# Nanobody substitutions against a Chloroflexota nucleotidyl transferase domain

The target was a polymerase nucleotidyl transferase domain-containing protein from Chloroflexota.

Target sequence, possibly one domain of the protein: MNFDQIRQFAPQLFKIAQKYGILKIYVFGSIARGNSTLQSDVDFLVEMQEGRSLFGIAGFGYEAEKLLGIRVDVVPLSTLVHINDQEFVVNIQKEAIAL

Starting nanobody, numbered sequentially along the chain: QVQLQESGGGLVQAGGSLRLSCAASGGISSLYGMAWFRQAPGKAREFAAGISRDGDYIDYEDSVKGRFTISRDNAKNTMYLQMNSLKPEDTAVYYCAAIVFDLDYIPRGSTGEAYWGKGTQVTVSS

All structures and binding effects described here were predicted by computation, and none was measured in a laboratory.

## Gly112→Asp

Gly112, in the nanobody's CDR3 loop, lay lightly against target Asp73 and Val74. Replacing it with aspartate sharply decreased predicted affinity, and the mutant had no reliable binding pose. The substitution probably forced a side chain into a tight space and brought a negative charge close to target Asp73.

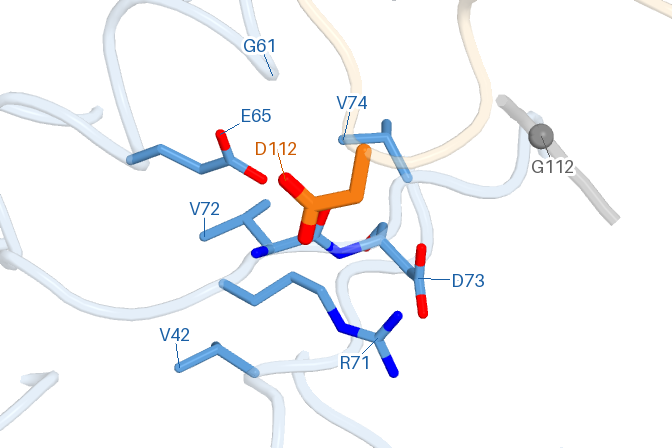
Gly112→Asp is overlaid on the parent's pose near target Arg71, Asp73 and Val74, with the old residue gray, the new one orange and the target blue. Dashes in these pictures mark polar contacts in a single prediction; the discussion ignores those that don't recur across predictions.

## Tyr32→Val + Tyr57→Asp + Asp104→Tyr

Tyr32 in CDR1 packed against target Leu54 and Phe55 and hydrogen-bonded to the Leu54 backbone. Tyr57 in CDR2 grazed target Phe55, and Asp104 in CDR3 hydrogen-bonded to target Asn84. The triple mutant was inferior by the score and could not be placed with confidence. Removing an aromatic contact and two hydrogen-bonding groups was a plausible cause, although the individual costs could not be separated.

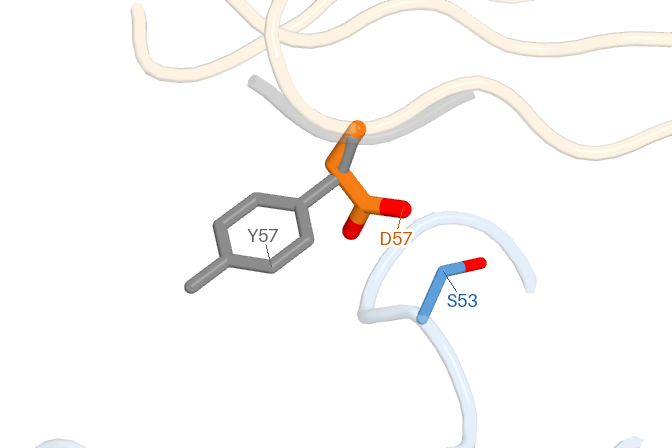
Tyr57→Asp is shown beside target Ser53.

## Tyr32→Phe

This substitution kept the ring that lay on target Leu54 and Phe55 and removed only its hydroxyl. The modelled interface deteriorated, and no dependable pose emerged. So small a change implicated the hydroxyl, presumably through its hydrogen bond to the target's Leu54 backbone.

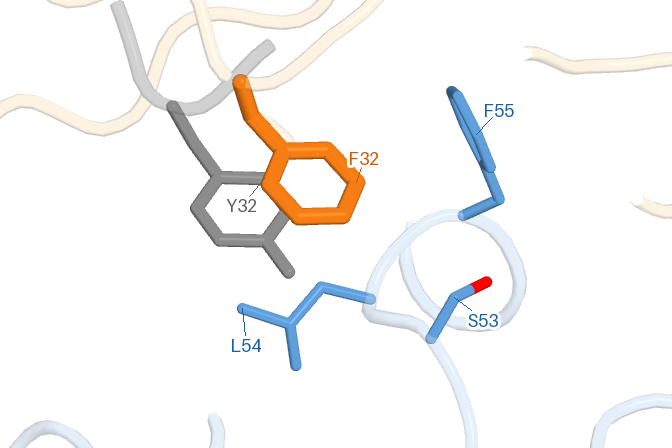
Tyr32→Phe is shown with target Ser53, Leu54 and Phe55.

## Tyr32→Phe + Ala35→Ile

The same hydroxyl was removed while Ala35, a CDR1 residue resting on target Phe55, was enlarged. Predicted affinity decreased. Phe32 still covered target Leu54 and Phe55 but made no hydrogen bond, while Ile35 met Phe55 and Ile106 gained target Ile83. Nanobody Arg45 lost its backbone bond to target Tyr20, and Phe101 left target Leu54 and Ile57. Added hydrophobic bulk apparently could not replace the polar anchor.

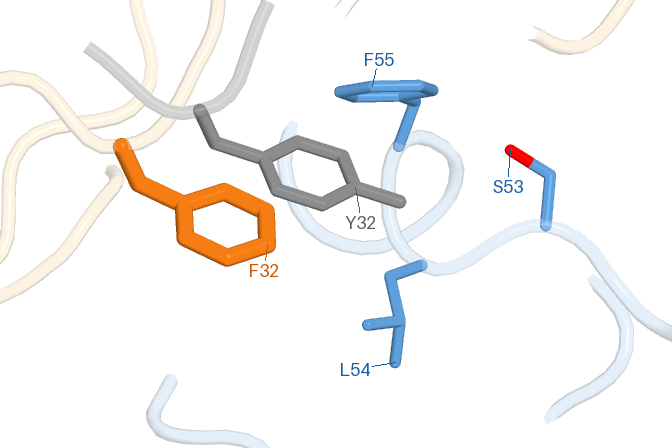
Tyr32→Phe in the double mutant is shown against target Ser53, Leu54 and Phe55.

## Tyr32→Asp + Asp104→Tyr + Ser110→Gly

Alongside Tyr32, on target Leu54 and Phe55, and Asp104, bonded to target Asn84, this mutant changed CDR3 Ser110, which brushed target Asp73 and Val75. It was inferior to the parent sequence by the score. Asp32 made no lasting contact, and Tyr104 only skimmed target Asn84. Gly110 formed a backbone hydrogen bond to target Asp73, but the two lost anchors probably outweighed it.

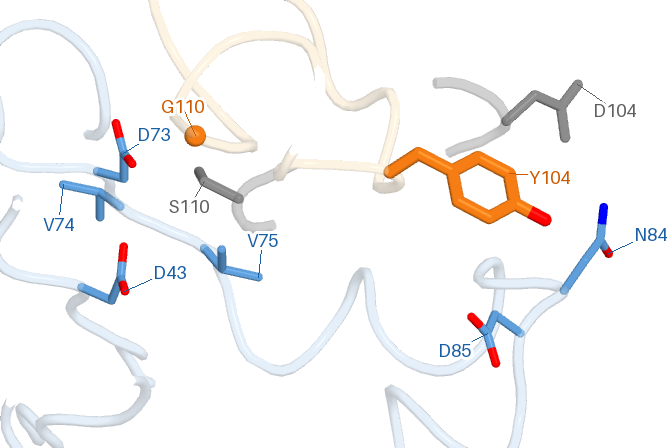
Ser110→Gly and Asp104→Tyr are shown with target Asp43, Asp73, Val75 and Asn84.

## Ile106→Thr + Glu113→Ser

In CDR3, Ile106 had marginal contact with target Phe88, and Glu113 had no persistent partner. The modelled interface improved, and this mutant became the parent sequence. Thr106 made no stable contact, while Ser113 lightly touched target Val72, Asp73 and Val74. A small, neutral residue may have suited this acidic stretch better than glutamate, though neither substitution was tested alone.

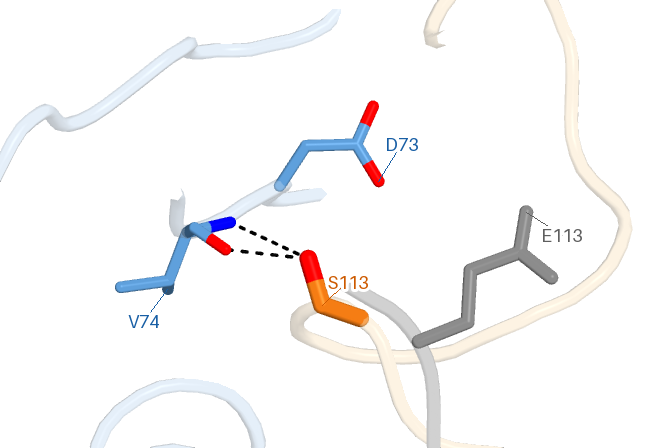
Glu113→Ser is shown beside target Asp73 and Val74.

## Tyr57→Thr + Ser113→Tyr

Nanobody Tyr57 now packed against target Ser53 and Phe55, and Ser113 skirted target Val72 through Val74. With both replaced, predicted affinity decreased steeply and the pose became uncertain. A tyrosine ring may have been too large for the space at 113, although a cost from Thr57 could not be excluded.

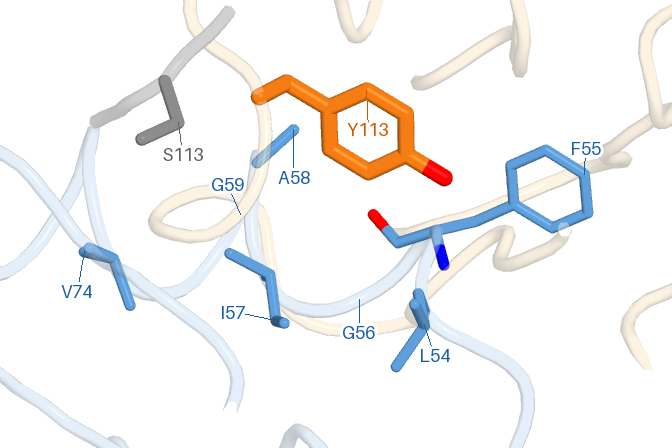
Ser113→Tyr is overlaid on the parent's pose among target Leu54, Ile57, Ala58 and Val74.

## Met34→Ile + Phe101→Tyr + Ser113→Val

Met34 in CDR1 grazed target Phe55. In CDR3, Phe101 packed against target Leu54, Pro76 and Thr79, and Ser113 lay near target Val72 through Val74. By the score, the mutant was inferior. Ile34 remained peripheral, Tyr101 met target Leu54 and Ile57 but left Pro76 and Thr79, and Val113 only brushed target Ala58. Nanobody Tyr57 also lost its packing on target Phe55. The CDR3 loop may have been displaced, but no single substitution could be blamed.

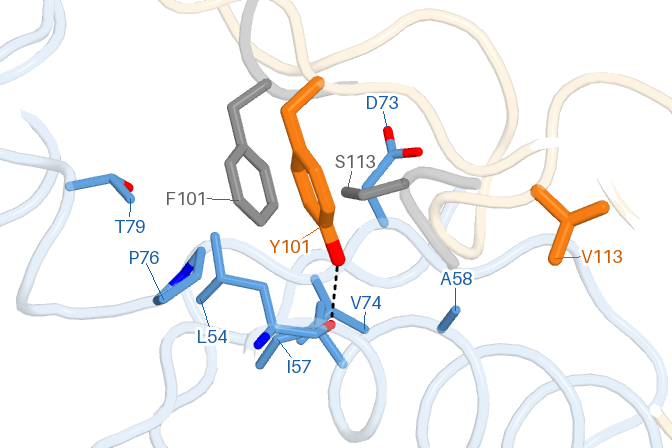
Phe101→Tyr and Ser113→Val are shown with target Leu54, Ile57, Ala58, Val74, Pro76 and Thr79.

## Ile28→Leu + Leu103→Pro + Thr111→Ser

Leu103 in CDR3 rested on target Ile83, whereas Ile28 in CDR1 and Thr111 in CDR3 had no regular partners. Predicted affinity increased, and all three substitutions entered the parent sequence. Pro103 made a backbone-to-backbone hydrogen bond with target Asn84, Ser111 approached target Arg71, and Leu28 still made no consistent contact. Framework Phe37 gained packing on target Tyr20. Proline may have stiffened the loop in a favorable shape, though its contribution was not isolated.

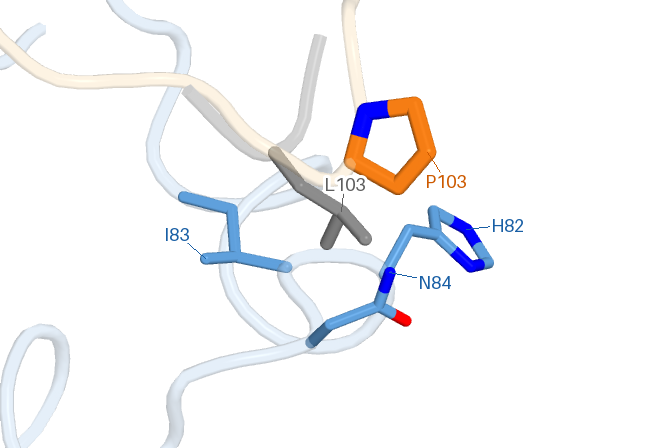
Leu103→Pro is shown near target His82, Ile83 and Asn84, with the parent overlaid on the mutant's pose.

## Pro107→Ile + Gly112→Asp

Within CDR3, Pro107 packed against target Phe88 and Gly112 just reached target Asp73. The modelled interface deteriorated severely. Ile107 lay loosely by target Asp73 and Val74, Asp112 grazed target Arg71, and nanobody Tyr105 lost target Val75 and Phe88. These shifts suggested a repositioned loop. Aspartate at 112 had been costly alone, so the need for Pro107 remained unresolved.

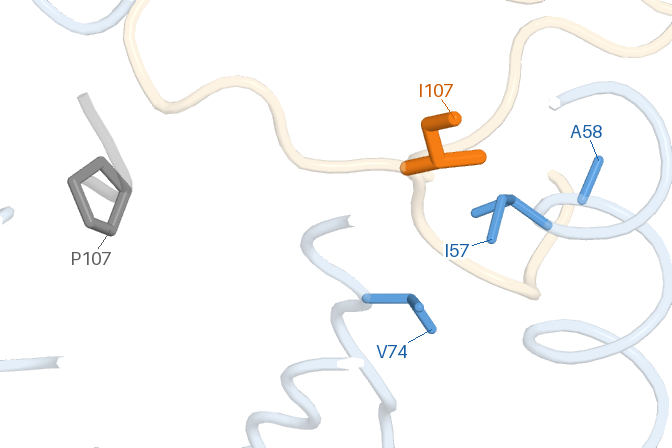
Pro107→Ile is shown near target Ile57, Ala58 and Val74, with the parent overlaid on the mutant's pose.

## Tyr32→Glu + Gly112→Pro

These substitutions replaced the tyrosine on target Leu54 and Phe55 and the glycine beside target Asp73. The mutant was far inferior by the score. Glu32 only brushed target Leu54, and Pro112 stayed loosely near Asp73. Nanobody Ala35 and Ile99 gained target Phe55, but Phe37 lost target Tyr20, and Phe101 traded target Leu54 and Ile57 for His82. Glutamate probably suited the hydrophobic patch poorly, while proline may have restricted a backbone that needed glycine's freedom.

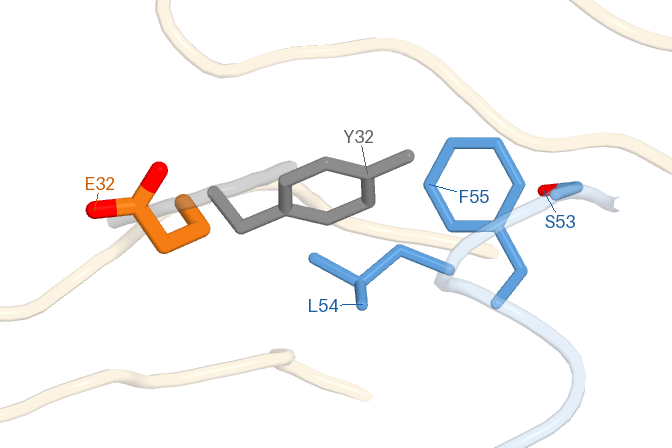
Tyr32→Glu is shown with target Ser53, Leu54 and Phe55.

## Tyr32→Gly + Tyr105→Phe + Pro107→Val

Tyr32 held target Leu54 and Phe55, while in CDR3 Tyr105 packed against target Val75 and Phe88, and Pro107 against Phe88. A large decrease in predicted affinity followed their replacement. Gly32 and Val107 made no sustained contacts, and Phe105 moved to target Thr79 and His82. Nanobody Ala35 and Ile99 gained target Phe55, but Phe37 lost target Tyr20, Phe101 lost target Leu54, and Asp104 lost its bond to target Asn84. Disturbing both loops together probably loosened the whole fit.

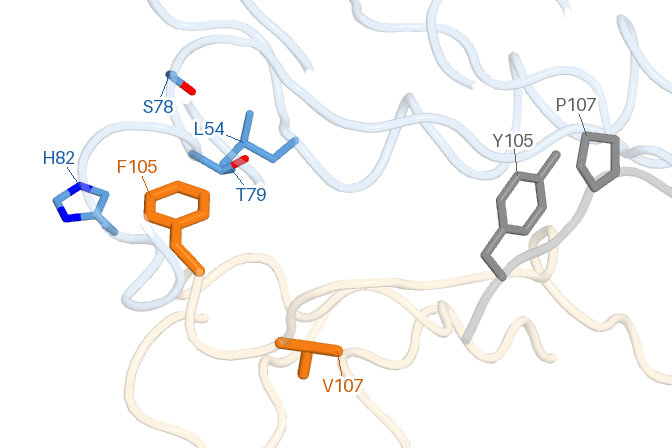
Tyr105→Phe and Pro107→Val are shown near target Leu54, Thr79 and His82, with the parent overlaid on the mutant's pose.

## Phe101→Leu

The Phe101 ring spanned target Leu54, Ile57, Pro76 and Thr79. With leucine in its place, predicted affinity was essentially unchanged, and the parent sequence was retained. Leu101 packed only against target Pro76, while nanobody Ile99 gained target Phe55. That compensation may explain why a smaller hydrophobic residue was tolerated.

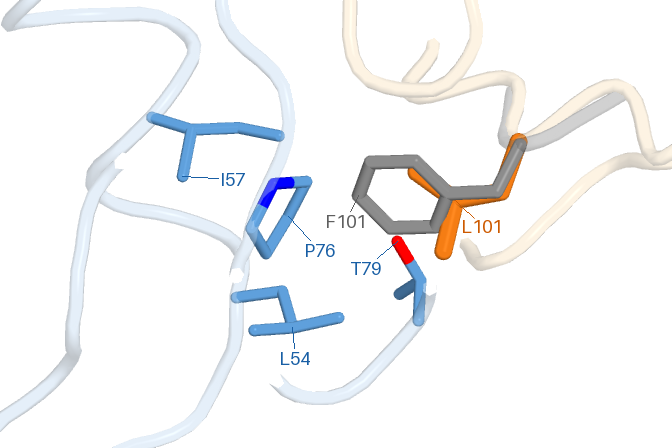
Phe101→Leu is shown among target Leu54, Ile57, Pro76 and Thr79.

## Phe101→Tyr + Ser113→Tyr

Phe101 occupied that same patch, and Ser113 now hydrogen-bonded to the backbone of target Val74. The modelled interface deteriorated greatly, leaving no trustworthy pose. Tyr101 had allowed a pose in an earlier mutant, whereas neither mutant with Tyr113 had one. Crowding at 113 and loss of the serine's bond were therefore the likelier causes.

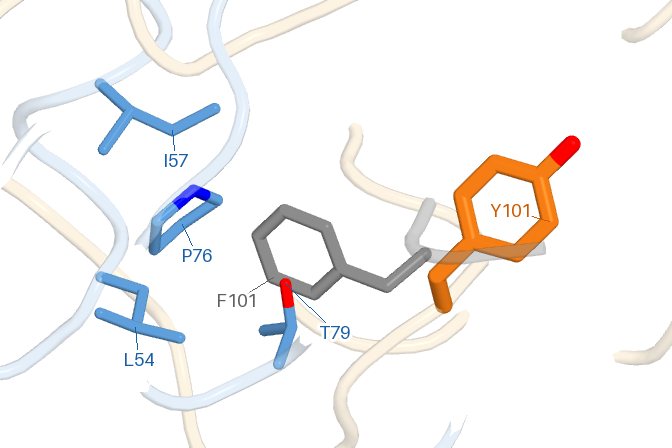
Phe101→Tyr is overlaid on the parent's pose among target Leu54, Ile57, Pro76 and Thr79.

## Tyr57→Ile

Nanobody Tyr57 lay against target Ser53 and Phe55. The isoleucine mutant was superior by the score and became the parent sequence. The new side chain touched both residues only lightly, but nanobody Ala35 gained packing on target Phe55, and Tyr105 on target Phe28. Local contacts did not explain the gain; a smaller hydrophobic residue may have let the rest of the nanobody settle more closely.

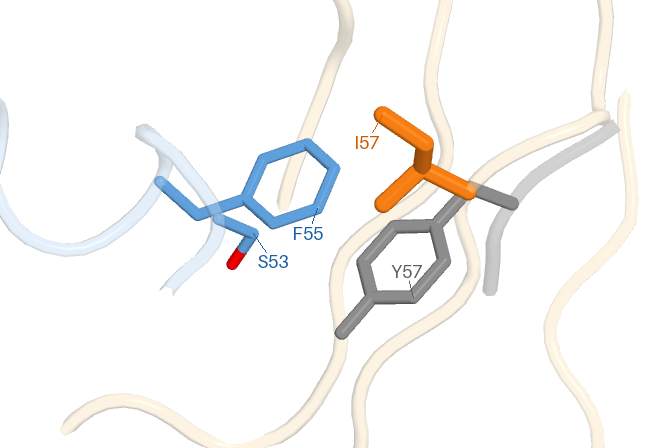
Nanobody Tyr57→Ile is shown beside target Ser53 and Phe55.

## Gly50→Ile + Ile51→Trp

Both CDR2 residues had faint contact with target Phe55. Enlarging them decreased predicted affinity drastically, and no pose could be assigned with confidence. The extra bulk may have crowded target Phe55 or distorted the nanobody's own loop.

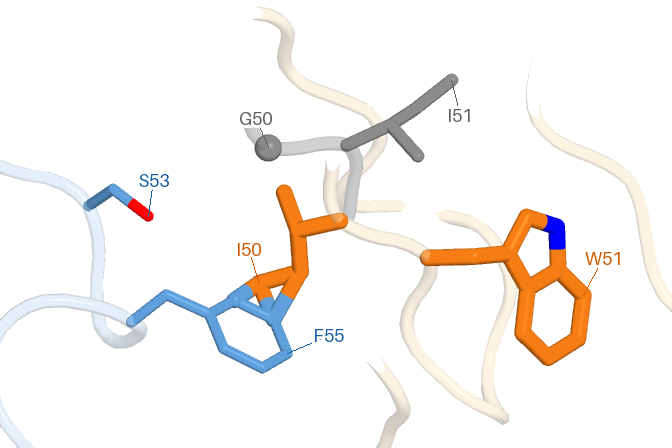
Gly50→Ile and Ile51→Trp are shown near target Ser53 and Phe55.

## The resulting design and the target's preferences

The best design carried Ile28→Leu + Tyr57→Ile + Leu103→Pro + Ile106→Thr + Thr111→Ser + Glu113→Ser. It was far superior to the starting nanobody by the score, and its interface was predicted with confidence.

Final sequence: QVQLQESGGGLVQAGGSLRLSCAASGGLSSLYGMAWFRQAPGKAREFAAGISRDGDIIDYEDSVKGRFTISRDNAKNTMYLQMNSLKPEDTAVYYCAAIVFDPDYTPRGSSGSAYWGKGTQVTVSS

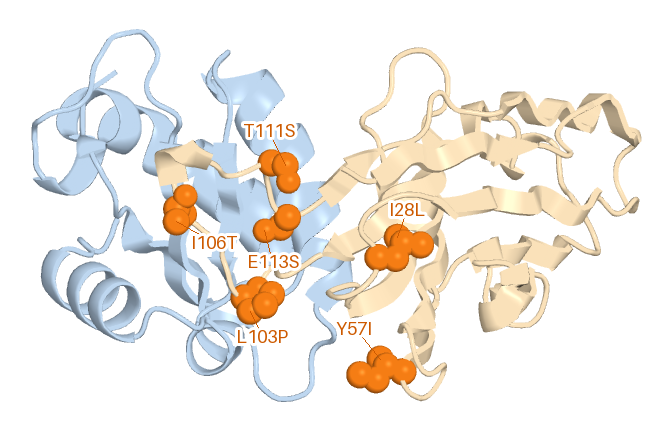
The final complex is shown with the target pale blue, the nanobody pale orange and the substituted side chains as orange spheres.

The predictions favored hydrophobic cover for the target helix containing Leu54, Phe55 and Ala58, secured by hydrogen bonds. Nanobody Tyr32 supplied both, and even phenylalanine fell short. Ala35, Phe47 and Asp59 also surrounded target Phe55, with Asp59 bonded to target Ser53. Nanobody Phe37, Ile99, Ala114 and Trp116 covered target Ala58, and Arg45 bonded to target Tyr20 and Tyr62. Isoleucine was preferred to tyrosine at nanobody position 57, while phenylalanine and leucine served about equally at 101.

In CDR3, the models favored small, uncharged residues at 110 through 113, where Ser-Ser-Gly-Ser hydrogen-bonded to target Arg71, Asp73 and Val74. Pro103 and Asp104 bonded to target Asn84. Tyr105 packed against target Phe28, Val75 and Phe88 and bonded to Asp43, with nanobody Pro107 also on Phe88.

The clearest changes to avoid, by these predictions, were replacing Tyr32 and putting aspartate at 112. Proline at 112, tyrosine at 104 or 113, and added bulk at 50 and 51 also appeared unfavorable, although each was tested only in combination.